# Designing an antibody Fv against a metal-dependent transcriptional regulator

The target is a metal-dependent transcriptional regulator from Bacillota, possibly a single domain of it.

Target sequence: MLHREFAEENYLEAIYILSLEKDEVRNMDLANYLEYKRPTVTRMLKKLENKGLIIYGEDKIIRLTEESKIFCEKMYARHKYLTDAFIRLGID

Starting Fv, with heavy (HC) and light (LC) chains each numbered sequentially: VH: EVQLVESGGGVVQPGGSLRLSCVASGFTFSKSGMNWVRQAPGKGLEWVAFVSADGSRKYYAESVRGRFTISRDDSKNTVFLQMDSLRPEDTAIYYCAKQKGAFLFSIRPGRLAHWGQGTLVTVSS VL: QSALTQPASVSGSPGQSITISCTGTTSDVGKLKSVSWYQQHPGKAPKAIIFDVDNEPSGISNRFSGSKFGNTASLTISGLQAEDEADYYCAANADPTTLLFGGGTKVTVL

Co-folded model of the target and the binder:
């Protein structure tokens, strides 16, 4: 089982969110979204690719692996469920 | 450009109440967690409170639990800190801070990317 | 005493490198999974310098870098300049619901 650091999960979430708005997510899109220097983002992308969490090919398009996409979709679905439950109960 | 503007500070007697506001601009407010951090005169930084982006999680420092309430109004791009039962040790500059991180997974306080200039709260008799 | 221990002060001459330490003093805090660093000049609001141990925000000088070994995180300022004279705070989570700041380190440029 792969161990993911808190920072790594934030990058996967950012890639997921950007992929909902863009067909092609690139380093510059991620760096601008996260407000990090490009070398910082490049370093993390290599780490994520080495862990099998993303695919970062010769076309420089960042893609989530199926495992990572499932992780992000589960977190998104869980968030939506909790938010809907709070609204029904009148909880902010 | 991200901007955070705190207001509502002032002088109040022990046992009194104040409500701080922080109006945000330059980012999608509903996707960011927000924090309050205070600094007593001549002292270090002390985290006070956090509210998650969707408002579902609110956390407090033990020193203020039960007396302070954080809230947000996304329609006004504003985060609030209601401070009740104020004590002299609550005297501080109160900063509003925008949390860094993607909306869906940022459920804990930390990574304070942008800070306001602060509002002074003085609790004295 | 803070669960995150920083030296009270660190000094250096212009052009030198200095390092500020931040050590977790309990086993839970000592994991330092998500350490941030903040700079504060007198009378000013804090400004973020480093996130998540070594992630460098846009607009922050390349002279600032972060690292971690064991239960100690470090902020390194290379090519020390007069404008680096300020207070520096580390922050980390004690648990998933709380954030802690170190006591702060005053950097003096000689």
């Amino acid at each position: 089982m792969l161990h993911r650091e808190f920072a790594e999960e934030n990058y996967l979430e950012a890639i997921y969110i950007l992929s909902l708005e863009k067909d092609e997510v690139r380093n510059m899109d991620l760096a601008n979204y996260l407000e990090y220097k490009r070398p910082t983002v490049t370093r993390m992308l290599k780490k994520l690719e080495n862990k099998g969490l993303i695919i970062y090919g010769e076309d420089k398009i960042i893609r989530l692996t199926e495992e990572s996409k499932i992780f992000c979709e589960k977190m998104y679905a869980r968030h939506k469920y909790l938010t809907d439950a709070f609204i029904r109960l009148g909880i902010d | 450009e991200v901007q955070l503007v705190e207001s509502g500070g002032g002088v109040v007697q022990p046992g009194g109440s104040l409500r701080l506001s922080c109006v945000a601009s330059g980012f999608t407010f509903s996707k960011s967690g927000m924090n309050w951090v205070r600094q007593a005169p001549g002292k270090g930084l002390e985290w006070v409170a956090f509210v998650s982006a969707d408002g579902s999680r609110k956390y407090y420092a033990e020193s203020v639990r039960g007396r302070f309430t954080i809230s947000r109004d996304d329609s006004k791009n504003t985060v609030f800190l209601q401070m009740d039962s104020l004590r002299p040790e609550d005297t501080a500059i109160y900063y509003c801070a925008k949390q860094k991180g993607a909306f869906l997974f940022s459920i804990r306080p930390g990574r304070l990317a942008h800070w306001g200039q602060g509002t002074l709260v003085t609790v004295s008799s | 005493q803070s669960a995150l221990t920083q030296p009270a002060s660190v000094s250096g001459s212009p052009g030198q490198s200095i390092t500020i330490s931040c050590t977790g003093t309990t086993s839970d805090v000592g994991k330092l999974k998500s350490v941030s660093w903040y700079q504060q000049h007198p009378g000013k609001a804090p400004k973020a310098i480093i996130f998540d141990v070594d992630n460098e925000p846009s607009g922050i000088s390349n002279r600032f870098s972060g690292s971690k070994f064991g239960n100690t995180a470090s902020l390194t300022i290379s090519g020390l300049q007069a404008e680096d004279e300020a207070d520096y705070y580390c922050a980390a989570n004690a648990d998933p619901t709380t954030l802690l700041f170190g006591g702060g380190t005053k950097v003096t440029v000689l």

All structures and binding changes here are computed predictions, not laboratory measurements.

## CDR-L2 and the heavy-chain loops

Trial 1 makes the swaps HC D54G / LC N55D. HC D54 has no consistent partner, while LC N55 hydrogen-bonds to target Y11 and rests against target Y36 and T40. Is a colleague right to expect weaker binding than the starting design's?

Result: Yes, predicted binding is far weaker, and both swaps are dropped. No reliable pose emerges, so one can only guess that a negative charge at LC 55 suits this uncharged patch poorly.

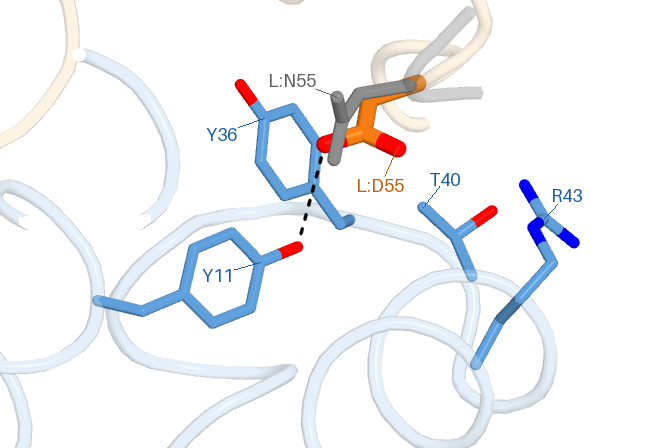
LC N55D near target Y11, Y36, T40 and R43, with the old side chain gray, the new one orange and target residues blue. Dashes in these pictures mark polar contacts in a single prediction; some don't hold up in repeat predictions, and the text doesn't count them.

Trial 2 tries HC F103Y/S106G in CDR-H3. HC F103 grazes target E13, and HC S106 makes no lasting contact. Is this change neutral for binding?

Result: Yes, predicted binding is about the same, so the starting design remains the running best. The tyrosine only brushes target E13 and H79, and the glycine finds no partner, which may explain why little changes.

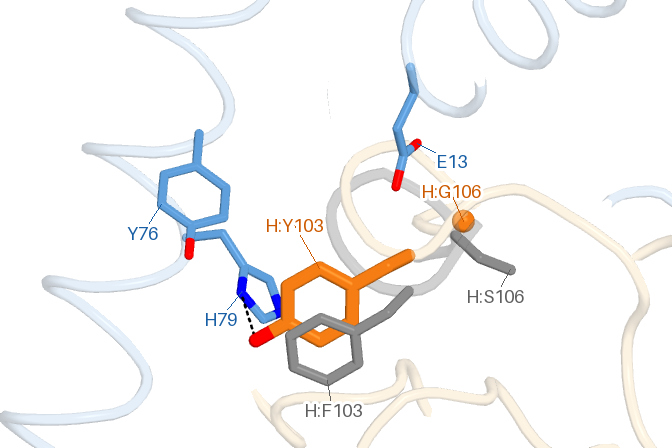
HC F103Y/S106G with target E13, Y76 and H79.

Trial 3 pairs HC R111V / LC E56T. HC R111 skims target F6 and N10. LC E56 lies against target K37, salt-bridges to it, and makes backbone hydrogen bonds to target K37 and T40. Does the pair favor binding or disfavor it?

Result: It strongly disfavors predicted binding and is discarded. Losing the salt bridge may matter, but there is no dependable pose to check, and either swap could be responsible.

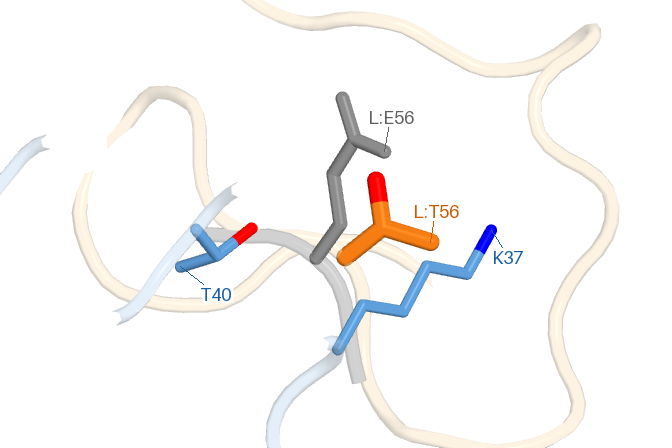
LC E56T laid onto the earlier design's pose, beside target K37 and T40.

Trial 4 makes HC K31H/R111A. HC K31, in CDR-H1, has no regular contact, while HC R111 lightly touches target F6 and N10. Would a colleague be right that this variant binds more poorly?

Result: Yes, predicted binding falls, and neither swap stays. Neither new residue engages the target. CDR-H3 gains packing against target E9, M75 and Y76, but LC N55 loses its bond to target Y11, suggesting an indirect effect on how the Fv sits.

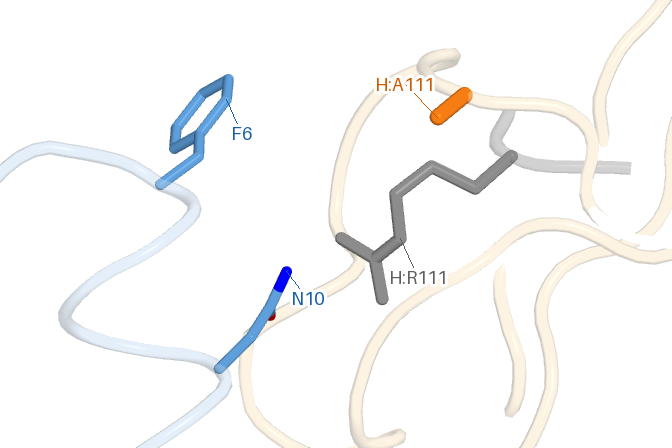
HC R111A with target F6 and N10.

Trial 5 combines HC G55W/L104Y / LC E56T. HC G55, in CDR-H2, lacks a partner. HC L104 meets target H79 and bonds through its backbone to target E13, and LC E56 holds target K37 and T40. Is the combination neutral?

Result: No, it is predicted to be detrimental and is set aside. The tryptophan reaches target F86 and D92, and the tyrosine adds packing against target E13, I17 and Y76. The threonine keeps the backbone bonds but loses the salt bridge, a cost that may outweigh the added packing.

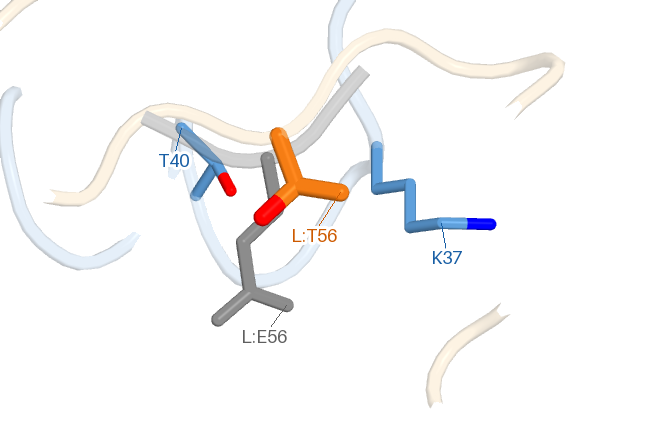
LC E56T with target K37 and T40.

## Around target E13 and Y36

Trial 6 makes the single swap HC A102P in CDR-H3, where the alanine just reaches target Y33. Does proline favor binding or disfavor it?

Result: It favors predicted binding and joins the running best. The proline only grazes target E13 and Y33, but neighboring HC F103 now settles against target L34. Proline restricts the backbone, so it may hold the loop in a useful shape.

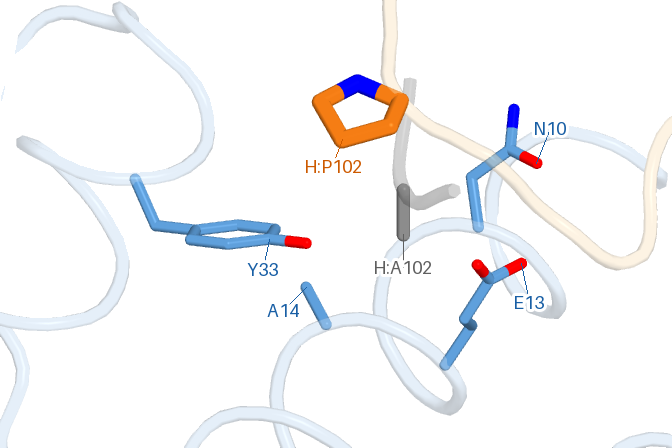
HC A102P with target N10, E13, A14 and Y33.

Trial 7 makes LC N55M/E56Y. The asparagine bonds to target Y11 and touches target Y36 and T40, while the glutamate salt-bridges to target K37. Is it true, as a colleague thinks, that this variant binds more poorly?

Result: No, it is predicted to bind more strongly, and both swaps carry forward. The methionine nestles among target Y11, Y36, T40 and M44, a largely hydrophobic patch that plausibly suits it. The tyrosine retains the packing and backbone bond with target K37, and although that salt bridge goes, LC D54 gains one with target R43. Neither swap can take sole credit.

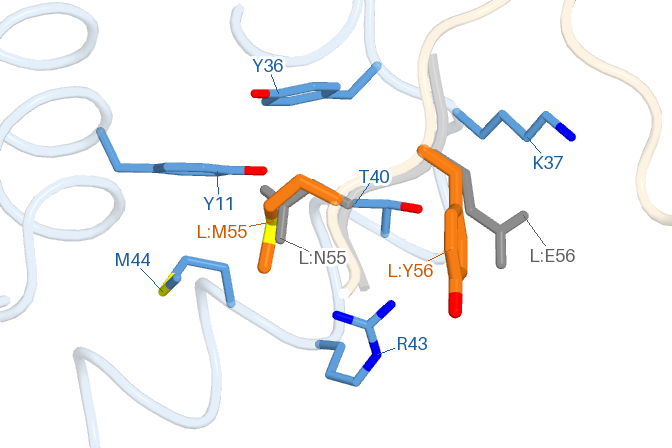
LC N55M/E56Y with target Y11, Y36, K37, T40, R43 and M44.

Trial 8 tries HC F105W. In the running best, this phenylalanine lies against target E13, C72, M75 and Y76, with a backbone bond to that glutamate. Is a larger ring neutral for binding?

Result: Yes, the prediction is about level, so phenylalanine stays. Tryptophan keeps those contacts and adds target Y16 and H79. The site appears to accept extra bulk without rewarding it.

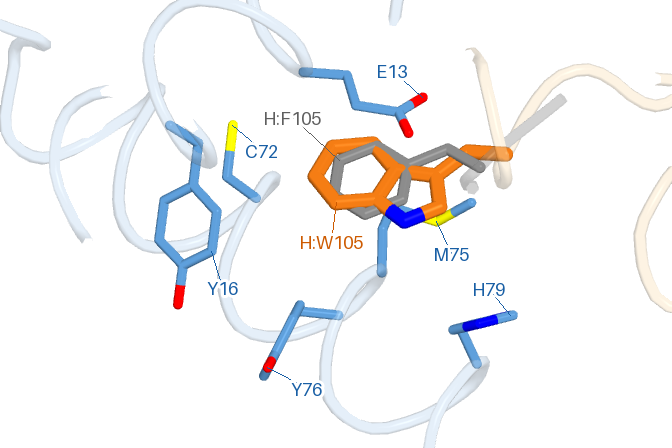
HC F105W with target E13, Y16, C72, M75, Y76 and H79.

Trial 9 makes LC Y56F, removing a hydroxyl from the residue that leans on target K37 and pairs with its backbone. Does this help binding or hinder it?

Result: It greatly hinders predicted binding, so tyrosine stays. Phenylalanine preserves both interactions and adds a backbone bond to target T40. The hydroxyl seems important, but the contacts do not show why.

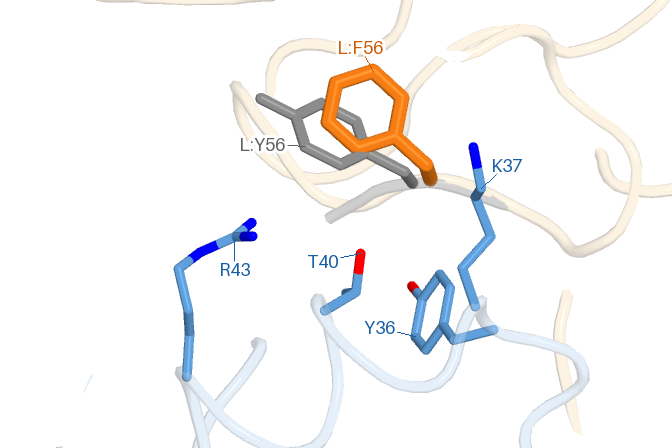
LC Y56F with target Y36, K37, T40 and R43.

Trial 10 makes LC P57V, replacing a proline that brushes target E35, Y36 and K37. A colleague expects poorer binding than the running best's; does the prediction agree?

Result: Yes, predicted binding is weaker, and proline stays. Valine makes the same light contacts, while HC H114 and LC S58 gain others nearby. The contacts leave the decline unexplained, though a looser CDR-L2 backbone could contribute.

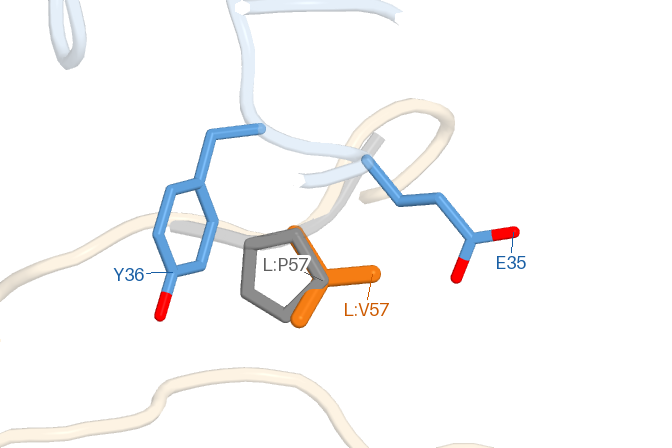
LC P57V with target E35 and Y36.

## From target F6 to R43

Trial 11 makes HC F105Y/R108M. HC F105 sits among target E13, C72, M75 and Y76, and HC R108 rests on target F6. Is this pair neutral?

Result: No, it lowers predicted binding and is dropped. The methionine still meets target F6, but the tyrosine gives up the phenylalanine's contacts for target N10, and HC F103 changes partners too. A hydroxyl may fit poorly in the mostly nonpolar site, although this trial does not isolate it.

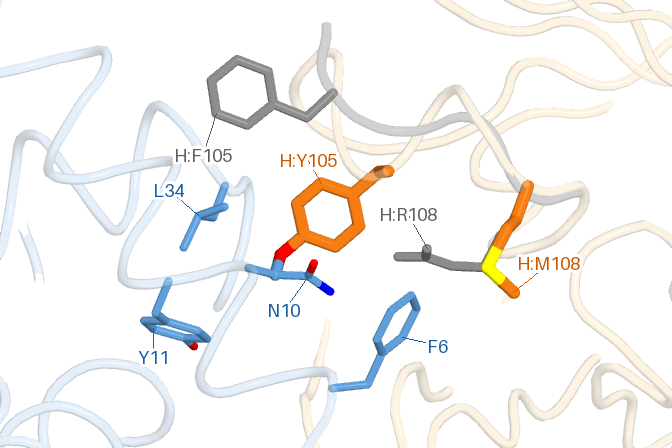
HC F105Y/R108M with target F6, N10, Y11 and L34, the old binder laid onto the new pose.

Trial 12 pairs HC S106Y / LC D54M. The serine has no stable contact, while the aspartate holds target R43 through a salt bridge and a backbone bond. Does the pair favor binding or disfavor it?

Result: It sharply disfavors predicted binding, and the running best stands. The tyrosine reaches target F6. The methionine lies along target R43 and keeps the backbone bond, but cannot complement the charge, a likely part of the loss.

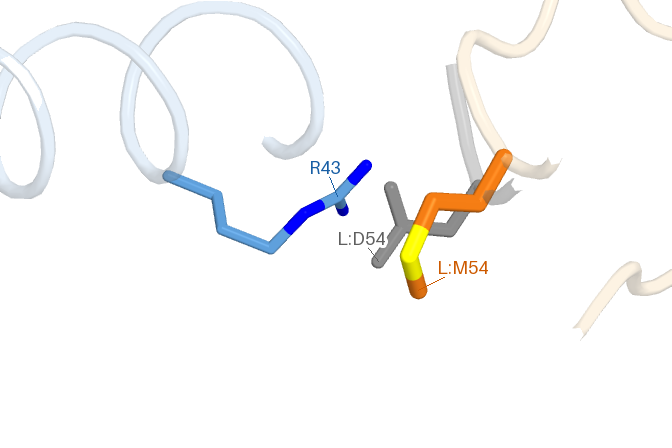
LC D54M with target R43.

Trial 13 tries HC R111Q / LC Y56R. HC R111 skims target F6 and N10, and LC Y56 lies against target K37. Would a colleague be right to bet on weaker binding?

Result: Yes, predicted binding is much weaker, and both swaps are rejected. No trustworthy pose is found. Arginine beside target K37 could bring charge repulsion, but the HC swap may also contribute.

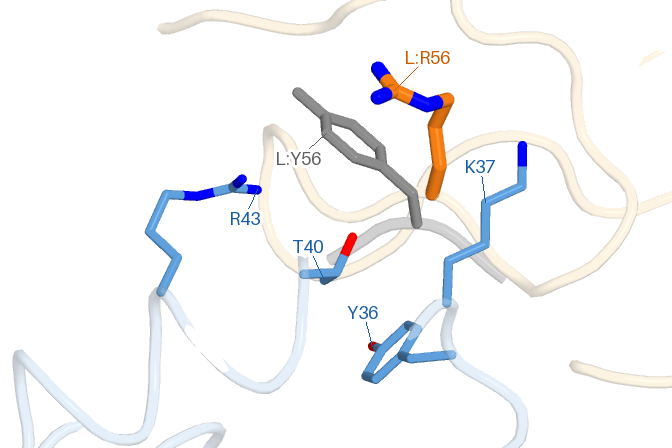
LC Y56R with target Y36, K37, T40 and R43.

Trial 14 makes LC M55N/Y56Q. The methionine touches target Y11, Y36, T40 and M44, and the tyrosine flanks target K37. Is moving to two amide side chains neutral?

Result: No, it is detrimental in the prediction and is not kept. Asparagine retains only target Y36 and T40, while glutamine stays against target K37. The LC D54 salt bridge and the hydrogen bond from LC N62 to target K37 disappear. Reduced hydrophobic packing and these lost bonds may share the blame.

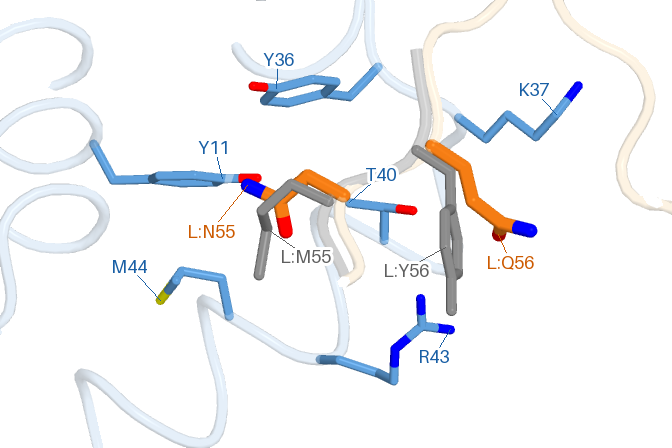
LC M55N/Y56Q with target Y11, Y36, K37, T40, R43 and M44.

## CDR-H3 and its neighbors

Trial 15 pairs HC F103V / LC F51L. HC F103 now contacts target N10, E13 and L34, and the framework residue LC F51 meets target Y36. Do smaller side chains favor binding or disfavor it?

Result: They disfavor predicted binding, so both rings stay. Valine loses the packing but gains a backbone bond to target E13, and leucine still touches target Y36. Aromatic rings may cover these surfaces better, though the two effects cannot be separated.

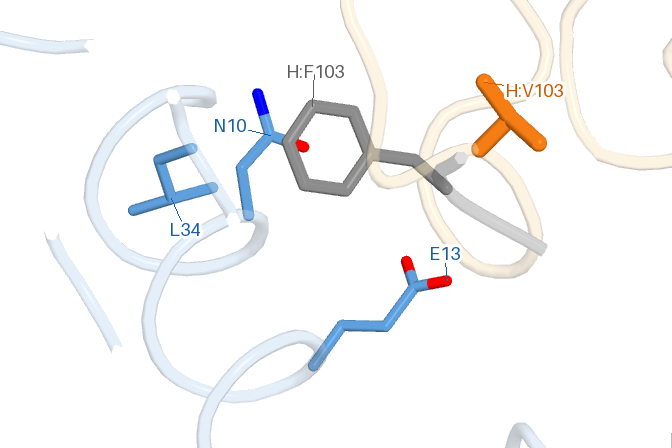
HC F103V with target N10, E13 and L34.

Trial 16 combines HC D54E/G101E/S106N. HC D54 now touches and hydrogen-bonds to target H79, while the other two lack consistent partners. Is a colleague right to think this variant binds more poorly?

Result: No, predicted binding is stronger, and all three swaps carry forward. HC E54 keeps the hydrogen bond, HC E101 grazes target Y33 and L34, and HC N106 bonds to target E9. HC K58 reaches target D92, LC K33 reaches target F6, and HC F103 trades its packing for a backbone bond to target E13. The benefit may come from this broader adjustment.

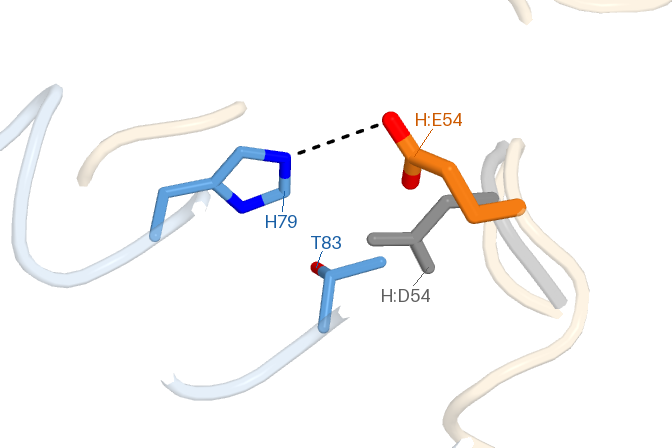
HC D54E with target H79 and T83, the old binder laid onto the new pose.

## The whole interface

The overall best design carries HC D54E/G101E/A102P/S106N and LC N55M/E56Y. It is predicted to bind far better than the start, with a confidently modelled interface.

Final sequence: VH: EVQLVESGGGVVQPGGSLRLSCVASGFTFSKSGMNWVRQAPGKGLEWVAFVSAEGSRKYYAESVRGRFTISRDDSKNTVFLQMDSLRPEDTAIYYCAKQKEPFLFNIRPGRLAHWGQGTLVTVSS VL: QSALTQPASVSGSPGQSITISCTGTTSDVGKLKSVSWYQQHPGKAPKAIIFDVDMYPSGISNRFSGSKFGNTASLTISGLQAEDEADYYCAANADPTTLLFGGGTKVTVL

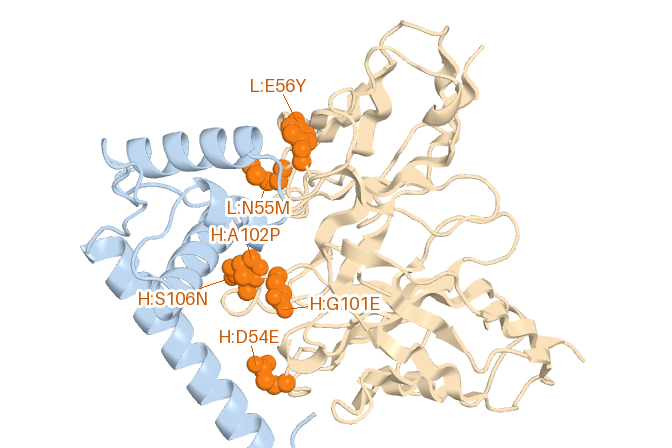
The final complex, with the target pale blue, the binder pale orange and side chains that differ from the start as orange spheres.

In CDR-L2, the predictions favor an acid at LC 54 facing target R43, methionine at LC 55 against target Y11, Y36 and M44, tyrosine at LC 56 beside target K37, and proline at LC 57. Single swaps support the last two, while the others rest on combined changes.

In CDR-H3, they favor proline at HC 102 and backbone bonds from HC 103–105 to target E13. Phenylalanine or tryptophan at HC 105 suits the surface formed by target C72, M75 and Y76. The favored design also keeps rings at HC 103 and LC 51, and has hydrogen-bonding side chains at HC 54 and HC 106 for target H79 and E9.

The predictions argue against removing the LC Y56 hydroxyl or adding bulk merely to gain contacts. More tentatively, they discourage aspartate at LC 55, arginine at LC 56, tyrosine at HC 105 and replacing HC R111, each seen only alongside another swap.